# A nanobody against a flavobacterial lipocalin-like domain

A tryptophan, with its broad indole ring, lay on one strand of the target, and the nanobody's CDR3 rested against it. Around it spread a surface of aromatic, aliphatic and charged side chains. The target was a lipocalin-like domain-containing protein from unclassified Flavobacteriaceae.

Target sequence: MNIKYFFSILVILLSCNDSKKIDTNLLNGYWMIENVSRENEVFRLDNTTLVDFYKIKDYSGWRTKVKPLIDNSFRTSNNKVFIKIIKNEEKISLAIKTPWDNWEEELLKLDSISLILKIEDKIFRYIKIR

Starting nanobody sequence: QVQLQQSGGGLVQAGGSLRLSCAASGRTSGILAYGWFRQAPGKEREFVGGILTYFDSTTYADSVRGRFTISRDDAKATVYLQMNSLKPEDTAVYYCATSDDPRTPRSRGLYGIWGQGTQVTVSS

Predicted starting complex, target first:
Amino acid sequence: MNIKYFFSILVILLSCNDSKKIDTNLLNGYWMIENVSRENEVFRLDNTTLVDFYKIKDYSGWRTKVKPLIDNSFRTSNNKVFIKIIKNEEKISLAIKTPWDNWEEELLKLDSISLILKIEDKIFRYIKIR
Amino acid sequence: QVQLQQSGGGLVQAGGSLRLSCAASGRTSGILAYGWFRQAPGKEREFVGGILTYFDSTTYADSVRGRFTISRDDAKATVYLQMNSLKPEDTAVYYCATSDDPRTPRSRGLYGIWGQGTQVTVSS
């Protein structure tokens, strides 16, 4: 194999390694769940406001449930769950840890307004509200 | 407020069966999960199984999978734990609990309302 084809193969491999970048700082803030779906079912949370607050620095942090109040402030809970963000070549996950157990949530989408997480067969869709 | 009333339980020989009940009353429309937990003497409270109220979805601890079954009666706001092929190591106080979190029925920390507990004793 001549040297020209060898360099071409190497460039392709390097490009694939950089294809999935997520700015984890976008997790910071308040996320309201819109729906949960699986296969052929959708559950919409029309009558319930469930909001999570995320505090992330680098690849670790925590989240907690918060209650929105009439004056647009939030009442925080004392029940933080700890998060490590784990990235490999195929996926990005939130490793969730509590004093009693742990699980993983696959990060399917994160931008300035949308967060989509997968837990087993369920897709959780959130919208940023601050 | 939600209140949970447990019933069932008792003494049974190994290989036997029991059915536990957990009746919810009060403001039950916000319940997104029911969970069953158990605590043996000197051990931490552990997950047994759970059911989501918004999908037909149950989850079980590995130690009880295939032997225990969770079912719901929506009209009575009641959840059941059918325990078959009972073993001495299933001896524990069993608790039902409810959650308003849609994510996973496994995590003890997601459950805010707990029943009073029901003793199950399996003799060898």

All structures and outcomes here came from a structure prediction model, and real binding may differ. Residues are numbered sequentially along each chain, without an antibody numbering scheme. Each variant was made from the best design so far, the incumbent, and compared with it.

## CDR3 and the tryptophan side of the site

We begin with R108Q. The binder's Arg108 lay against target Trp100 and made a backbone hydrogen bond to target Asp101. Under this edit, the predicted interface became neither stronger nor weaker, and the starting design stayed. Glutamine kept both interactions, suggesting that they did not need a positive charge.

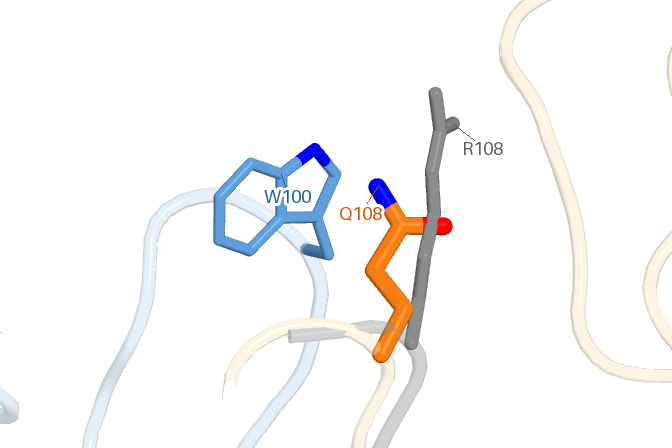
R108Q beside target Trp100, with the old side chain in gray, the new one in orange and the target in blue. In every panel, a dashed line is a polar contact in that particular model; the description keeps to bonds found in a majority of the models.

R108E placed an acid at the same position, again in place of the arginine that touched target Trp100 and Asp101. Compared with the incumbent, it was predicted to reduce affinity. Glutamate packed against Trp100 and hydrogen-bonded to it, but the backbone bond to target Asp101 disappeared. Since glutamine had been tolerated, a negative charge near that aspartate was the likely problem.

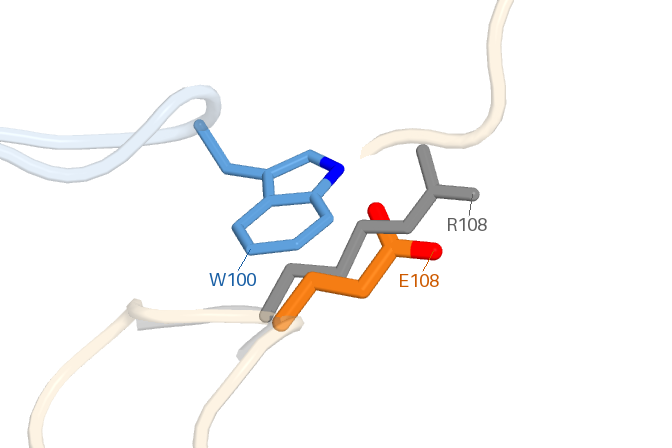
R108E beside target Trp100.

R103G removed a side chain that formed a salt bridge with target Asp52 and lay along target Arg63, Ile119 and Phe124. As a result, predicted affinity fell sharply. The model could no longer place the binder with confidence. Glycine offers neither charge nor a packing surface, and it may also have loosened the loop.

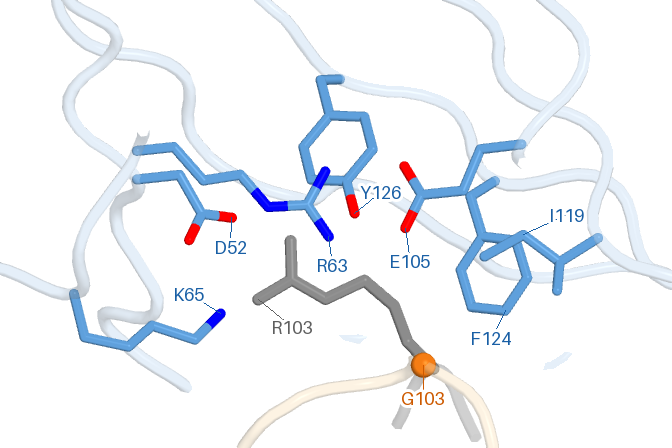
R103G among target Asp52, Arg63, Glu105, Ile119 and Phe124.

## The outer loops and their CDR3 neighbors

G30D changed a CDR1 glycine that had no lasting contact with the target. Under this edit, the modelled interface became stronger, and the variant became the incumbent. Asp30 only grazed target Lys67, while the binder's Arg27 now also lay near that lysine. The acid may have offset those positive charges, though so faint a contact explains little.

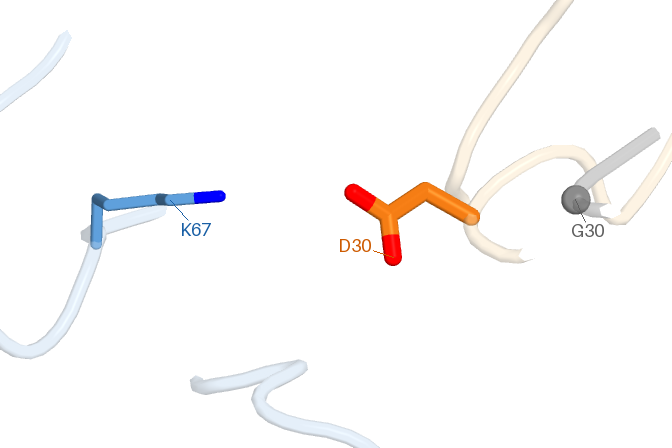
G30D near target Lys67.

The next variant combined F55Y, D101Y and G109F. In the binder, Phe55 covered a patch including target Val36, Arg38, Phe43 and Lys122, Asp101 formed a salt bridge with target Lys65, and Gly109 brushed target Thr98, Trp100 and Asp101. The trio was predicted to reduce affinity greatly, and no reliable pose emerged. Losing the salt bridge or adding bulk could have been responsible, but the edits could not be separated.

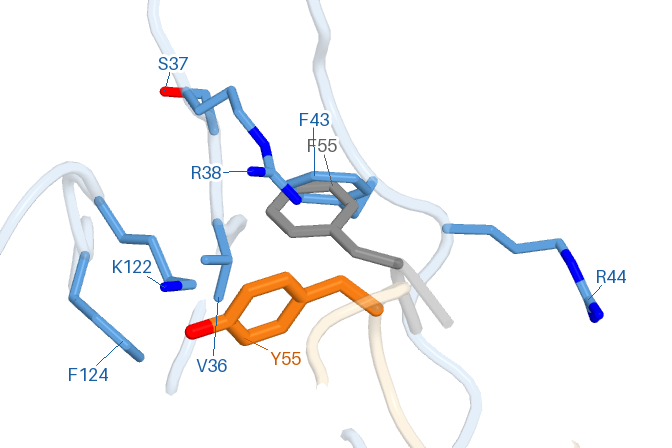
F55Y beside target Val36, Arg38, Phe43 and Lys122.

R27A, R108I and G109D also came together. The binder's Arg27 sat near the like charge of target Lys67, Arg108 touched target Trp100 and Asp101, and Gly109 skimmed the same loop. As a result of these edits, computed affinity dropped steeply. Ala27 made no steady contact, Ile108 kept Trp100 but lost the backbone bond, and Asp109 rested on target Thr98. An acid near target Asp101 was again a suspect, though only one of several.

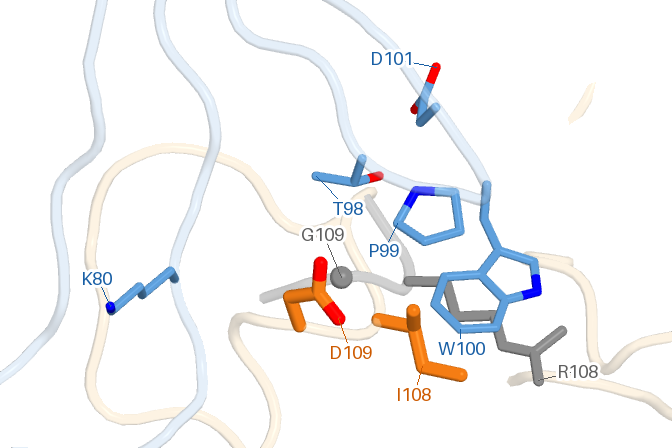
G109D and R108I beside target Thr98, Trp100 and Asp101.

## The charged strands and the CDR2 patch

R103H replaced an arginine that, in this incumbent, formed salt bridges with target Asp52 and Glu105, hydrogen-bonded to target Tyr54 and Tyr126, and packed on target Arg63, Ile119 and Phe124. Under this edit, the predicted interface weakened. Histidine hydrogen-bonded to Arg63 and Tyr126 and still touched Ile119 and Phe124, but the salt bridges were gone. It was probably too short and too weakly basic to engage the acids.

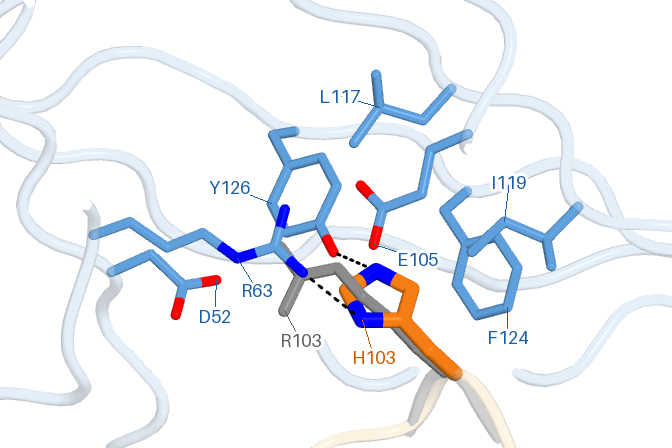
R103H among target Asp52, Arg63, Glu105, Phe124 and Tyr126.

D101R reversed the charge of the binder aspartate that paired with target Lys65 while lying close to target Asp52. This edit was predicted to reduce affinity severely, leaving no trustworthy pose. An arginine might have suited Asp52, but it would also have brought a long, positive side chain toward Lys65 and target Arg63. The pairing with the lysine apparently mattered more.

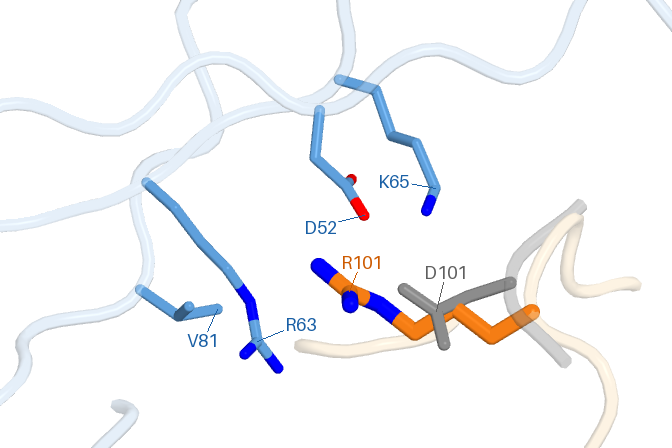
D101R laid onto the earlier design's pose, near target Asp52, Arg63, Lys65 and Val81.

F55L trimmed the CDR2 ring that spread across target Val36, Ser37, Arg38, Glu41, Phe43 and Lys122. As a result, predicted affinity increased, and this variant became the incumbent. Leucine touched only Phe43 and Lys122. Elsewhere, the binder's Tyr54 gained packing on target Leu45, its Asp100 on target Lys65, and its Arg103 on target Tyr126. A less bulky side chain may have let the neighboring residues settle, even though it touched less itself.

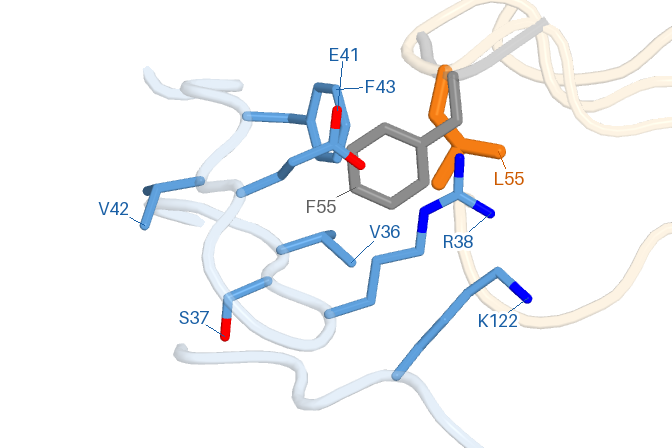
F55L beside target Val36, Arg38, Phe43 and Lys122.

R103H was then tried with Leu55 in place, the binder's arginine still bridging target Asp52 and Glu105. Under this edit, the modelled interface again became weaker. Histidine retained target Ile119, Phe124 and the hydrogen bond to Tyr126, but neither acid, and the binder's Tyr54 lost its packing on target Phe43. The improvement in CDR2 had evidently not made the arginine dispensable.

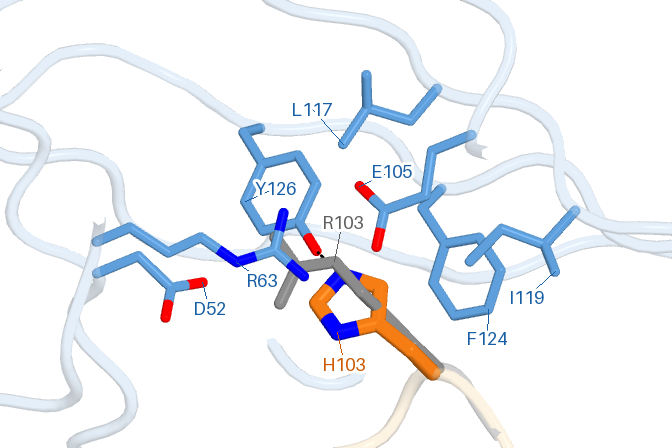
R103H among target Asp52, Glu105, Ile119, Phe124 and Tyr126.

Another variant joined R27Q, R103H and L110N. The binder's Arg27 lay near target Lys67, Arg103 held the target's acids, and Leu110 rested on target Trp103. Together the edits were predicted to reduce affinity greatly. Gln27 had no stable contact, His103 lacked the salt bridges, and Asn110 scarcely reached the tryptophan. The loss exceeded that of R103H alone, perhaps because asparagine covers an indole poorly, although R27Q could also have contributed.

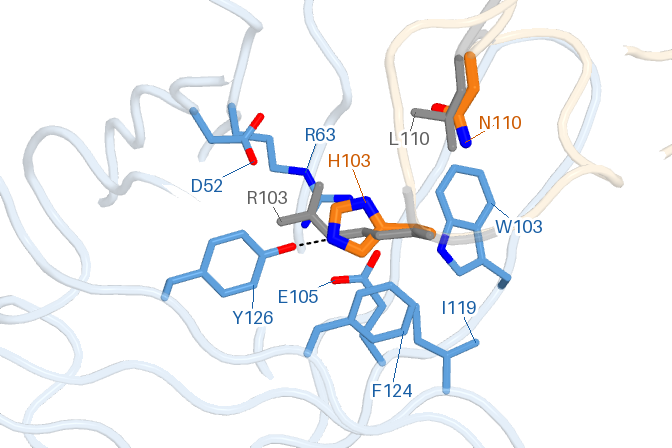
R103H and L110N with target Asp52, Trp103, Glu105 and Phe124.

## The two flanks of the interface

L55M, D100Q and G109K were made together. The binder's Leu55 touched target Phe43 and Lys122, its Asp100 lay against target Leu50 and Lys65, and its Gly109 barely met the loop around target Trp100. As a result of these edits, predicted affinity increased, giving a new incumbent.

Met55 added packing on target Arg38, and Gln100 kept only Leu50. Lys109 lay along target Asn79, Val81, Thr98 and Trp100, hydrogen-bonding to Asn79 and to the backbone of target Lys80. A lysine's hydrocarbon stem and polar tip suit such a mixed surface. That made it an attractive explanation, but it was never tested alone.

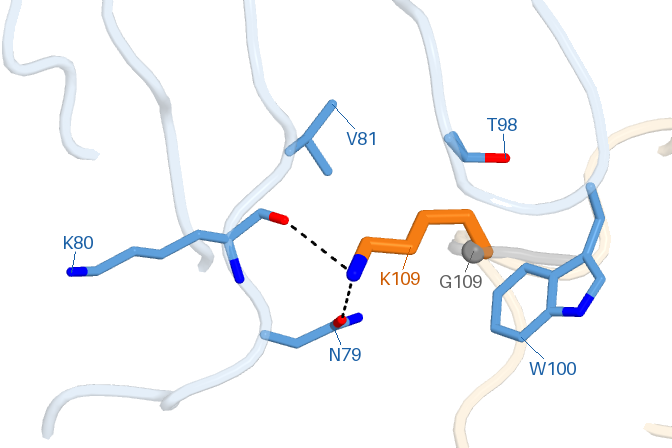
G109K among target Asn79, Lys80, Val81, Thr98 and Trp100.

S107N altered a binder serine that hydrogen-bonded to target Asp101 and touched target Trp103. Under this edit, the predicted interface was about as strong as before, and the incumbent stayed. Asparagine kept the tryptophan contact but lost the hydrogen bond. Small shifts elsewhere may have compensated, including a new backbone bond from the binder's Lys109 to target Asp101.

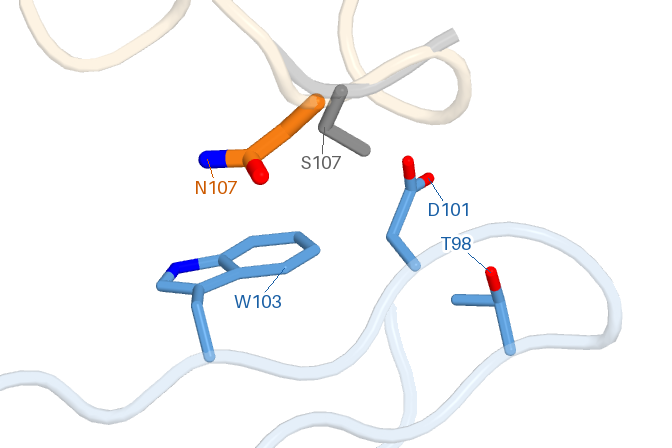
S107N beside target Thr98, Asp101 and Trp103.

M55L restored leucine where the binder's methionine touched target Arg38, Phe43 and Lys122. Compared with the incumbent, it was predicted to preserve affinity, so methionine remained. Leucine gave up only the Arg38 contact. The earlier gain therefore probably came from D100Q, G109K or both.

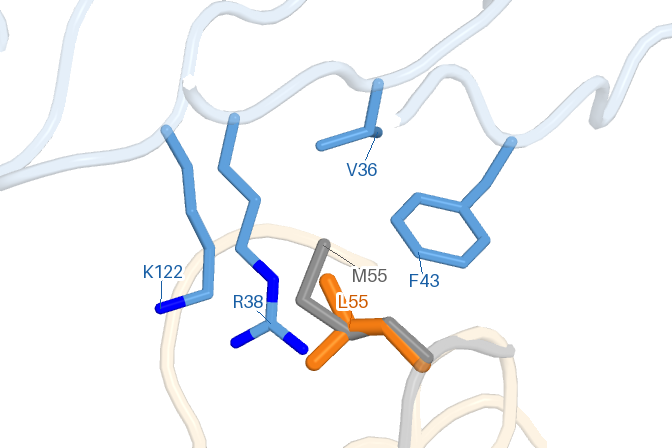
M55L beside target Val36, Arg38, Phe43 and Lys122.

## The central strands and their rim

Y54N, D101N and P102G formed the next variant. The binder's Tyr54 covered target Val36, Phe43 and Leu45, its Asp101 paired with target Lys65, and its Pro102 sat on target Phe124. As a result of these edits, computed affinity fell sharply, and the binder had no dependable placement. An aromatic ring, a charge and a loop-stiffening proline had all gone at once, so none could be singled out.

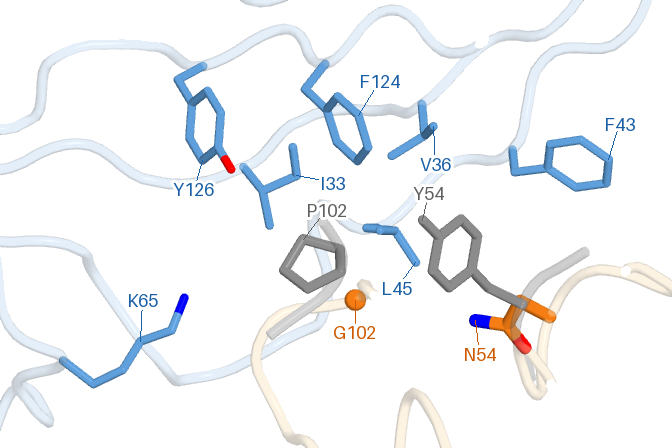
Y54N and P102G laid onto the earlier design's pose, near target Val36, Phe43, Leu45 and Phe124.

R103N put a short amide in place of the binder arginine that linked target Asp52, Glu105, Tyr54 and Tyr126. Under this edit, the predicted interface became weaker. Asparagine hydrogen-bonded to Glu105 and kept contact with target Ile119 and Phe124, but made no salt bridges. Like histidine, it seemed to supply enough packing to hold a pose, which glycine had not, without matching arginine's reach and charge.

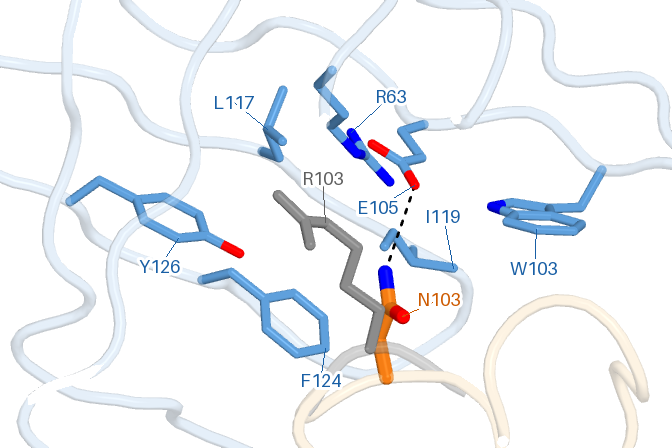
R103N among target Arg63, Glu105, Ile119, Phe124 and Tyr126.

Q100E added a negative charge to the binder glutamine resting on target Leu50. It was predicted to leave affinity about the same, and the incumbent was kept. Glutamate retained Leu50 and formed a salt bridge with target Lys67. That pair may have earned little because charged groups give up favorable interactions with water when they meet.

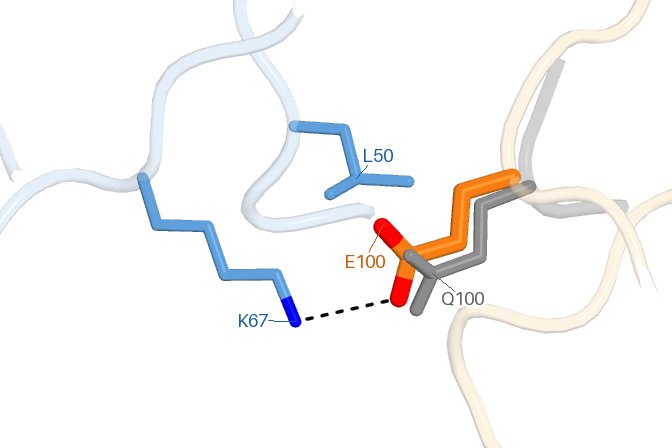
Q100E beside target Leu50 and Lys67.

## What the target wants from a binder

The best design carried G30D, F55M, D100Q and G109K. It was predicted to bind far better than the starting nanobody, with a confidently modelled interface.

Final nanobody sequence: QVQLQQSGGGLVQAGGSLRLSCAASGRTSDILAYGWFRQAPGKEREFVGGILTYMDSTTYADSVRGRFTISRDDAKATVYLQMNSLKPEDTAVYYCATSQDPRTPRSRKLYGIWGQGTQVTVSS

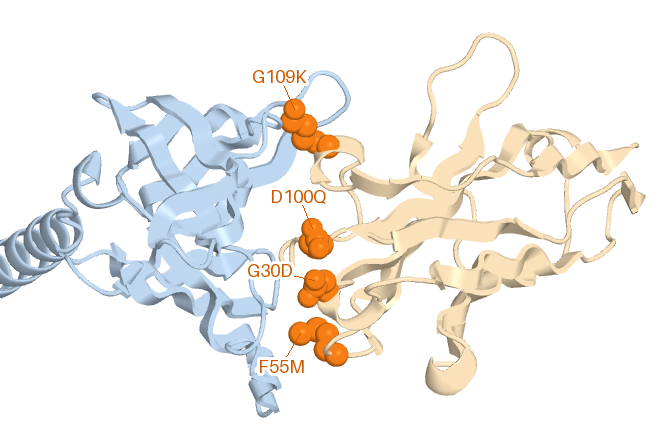
The final complex, with the target in pale blue, the binder in pale orange and the side chains that differ from the start as orange spheres.

Above all, the predictions favored a pair of opposite charges in the binder's CDR3. Arg103 reached target Asp52 and Glu105 while packing on target Ile119 and Phe124, and every replacement fared worse. The binder's Asp101 paired with target Lys65, and every variant that changed it lost a confident pose, though only the charge reversal was tested alone.

In CDR2, they favored leucine over phenylalanine at position 55, against target Phe43 and Lys122, and methionine served as well as leucine. In CDR1, they favored aspartate over glycine at position 30. Lys109, reaching toward target Asn79, and Gln100 belonged to a combination that helped. The binder's Tyr54, Pro102 and Leu110 supplied hydrophobic packing that seemed worth keeping, although each was changed only alongside other edits.

There was room for serine or asparagine at binder position 107, arginine or glutamine at 108, and glutamine or glutamate at 100. The predictions argued against an acid at binder position 108, a positive charge at 101, and a shorter, neutral side chain at 103.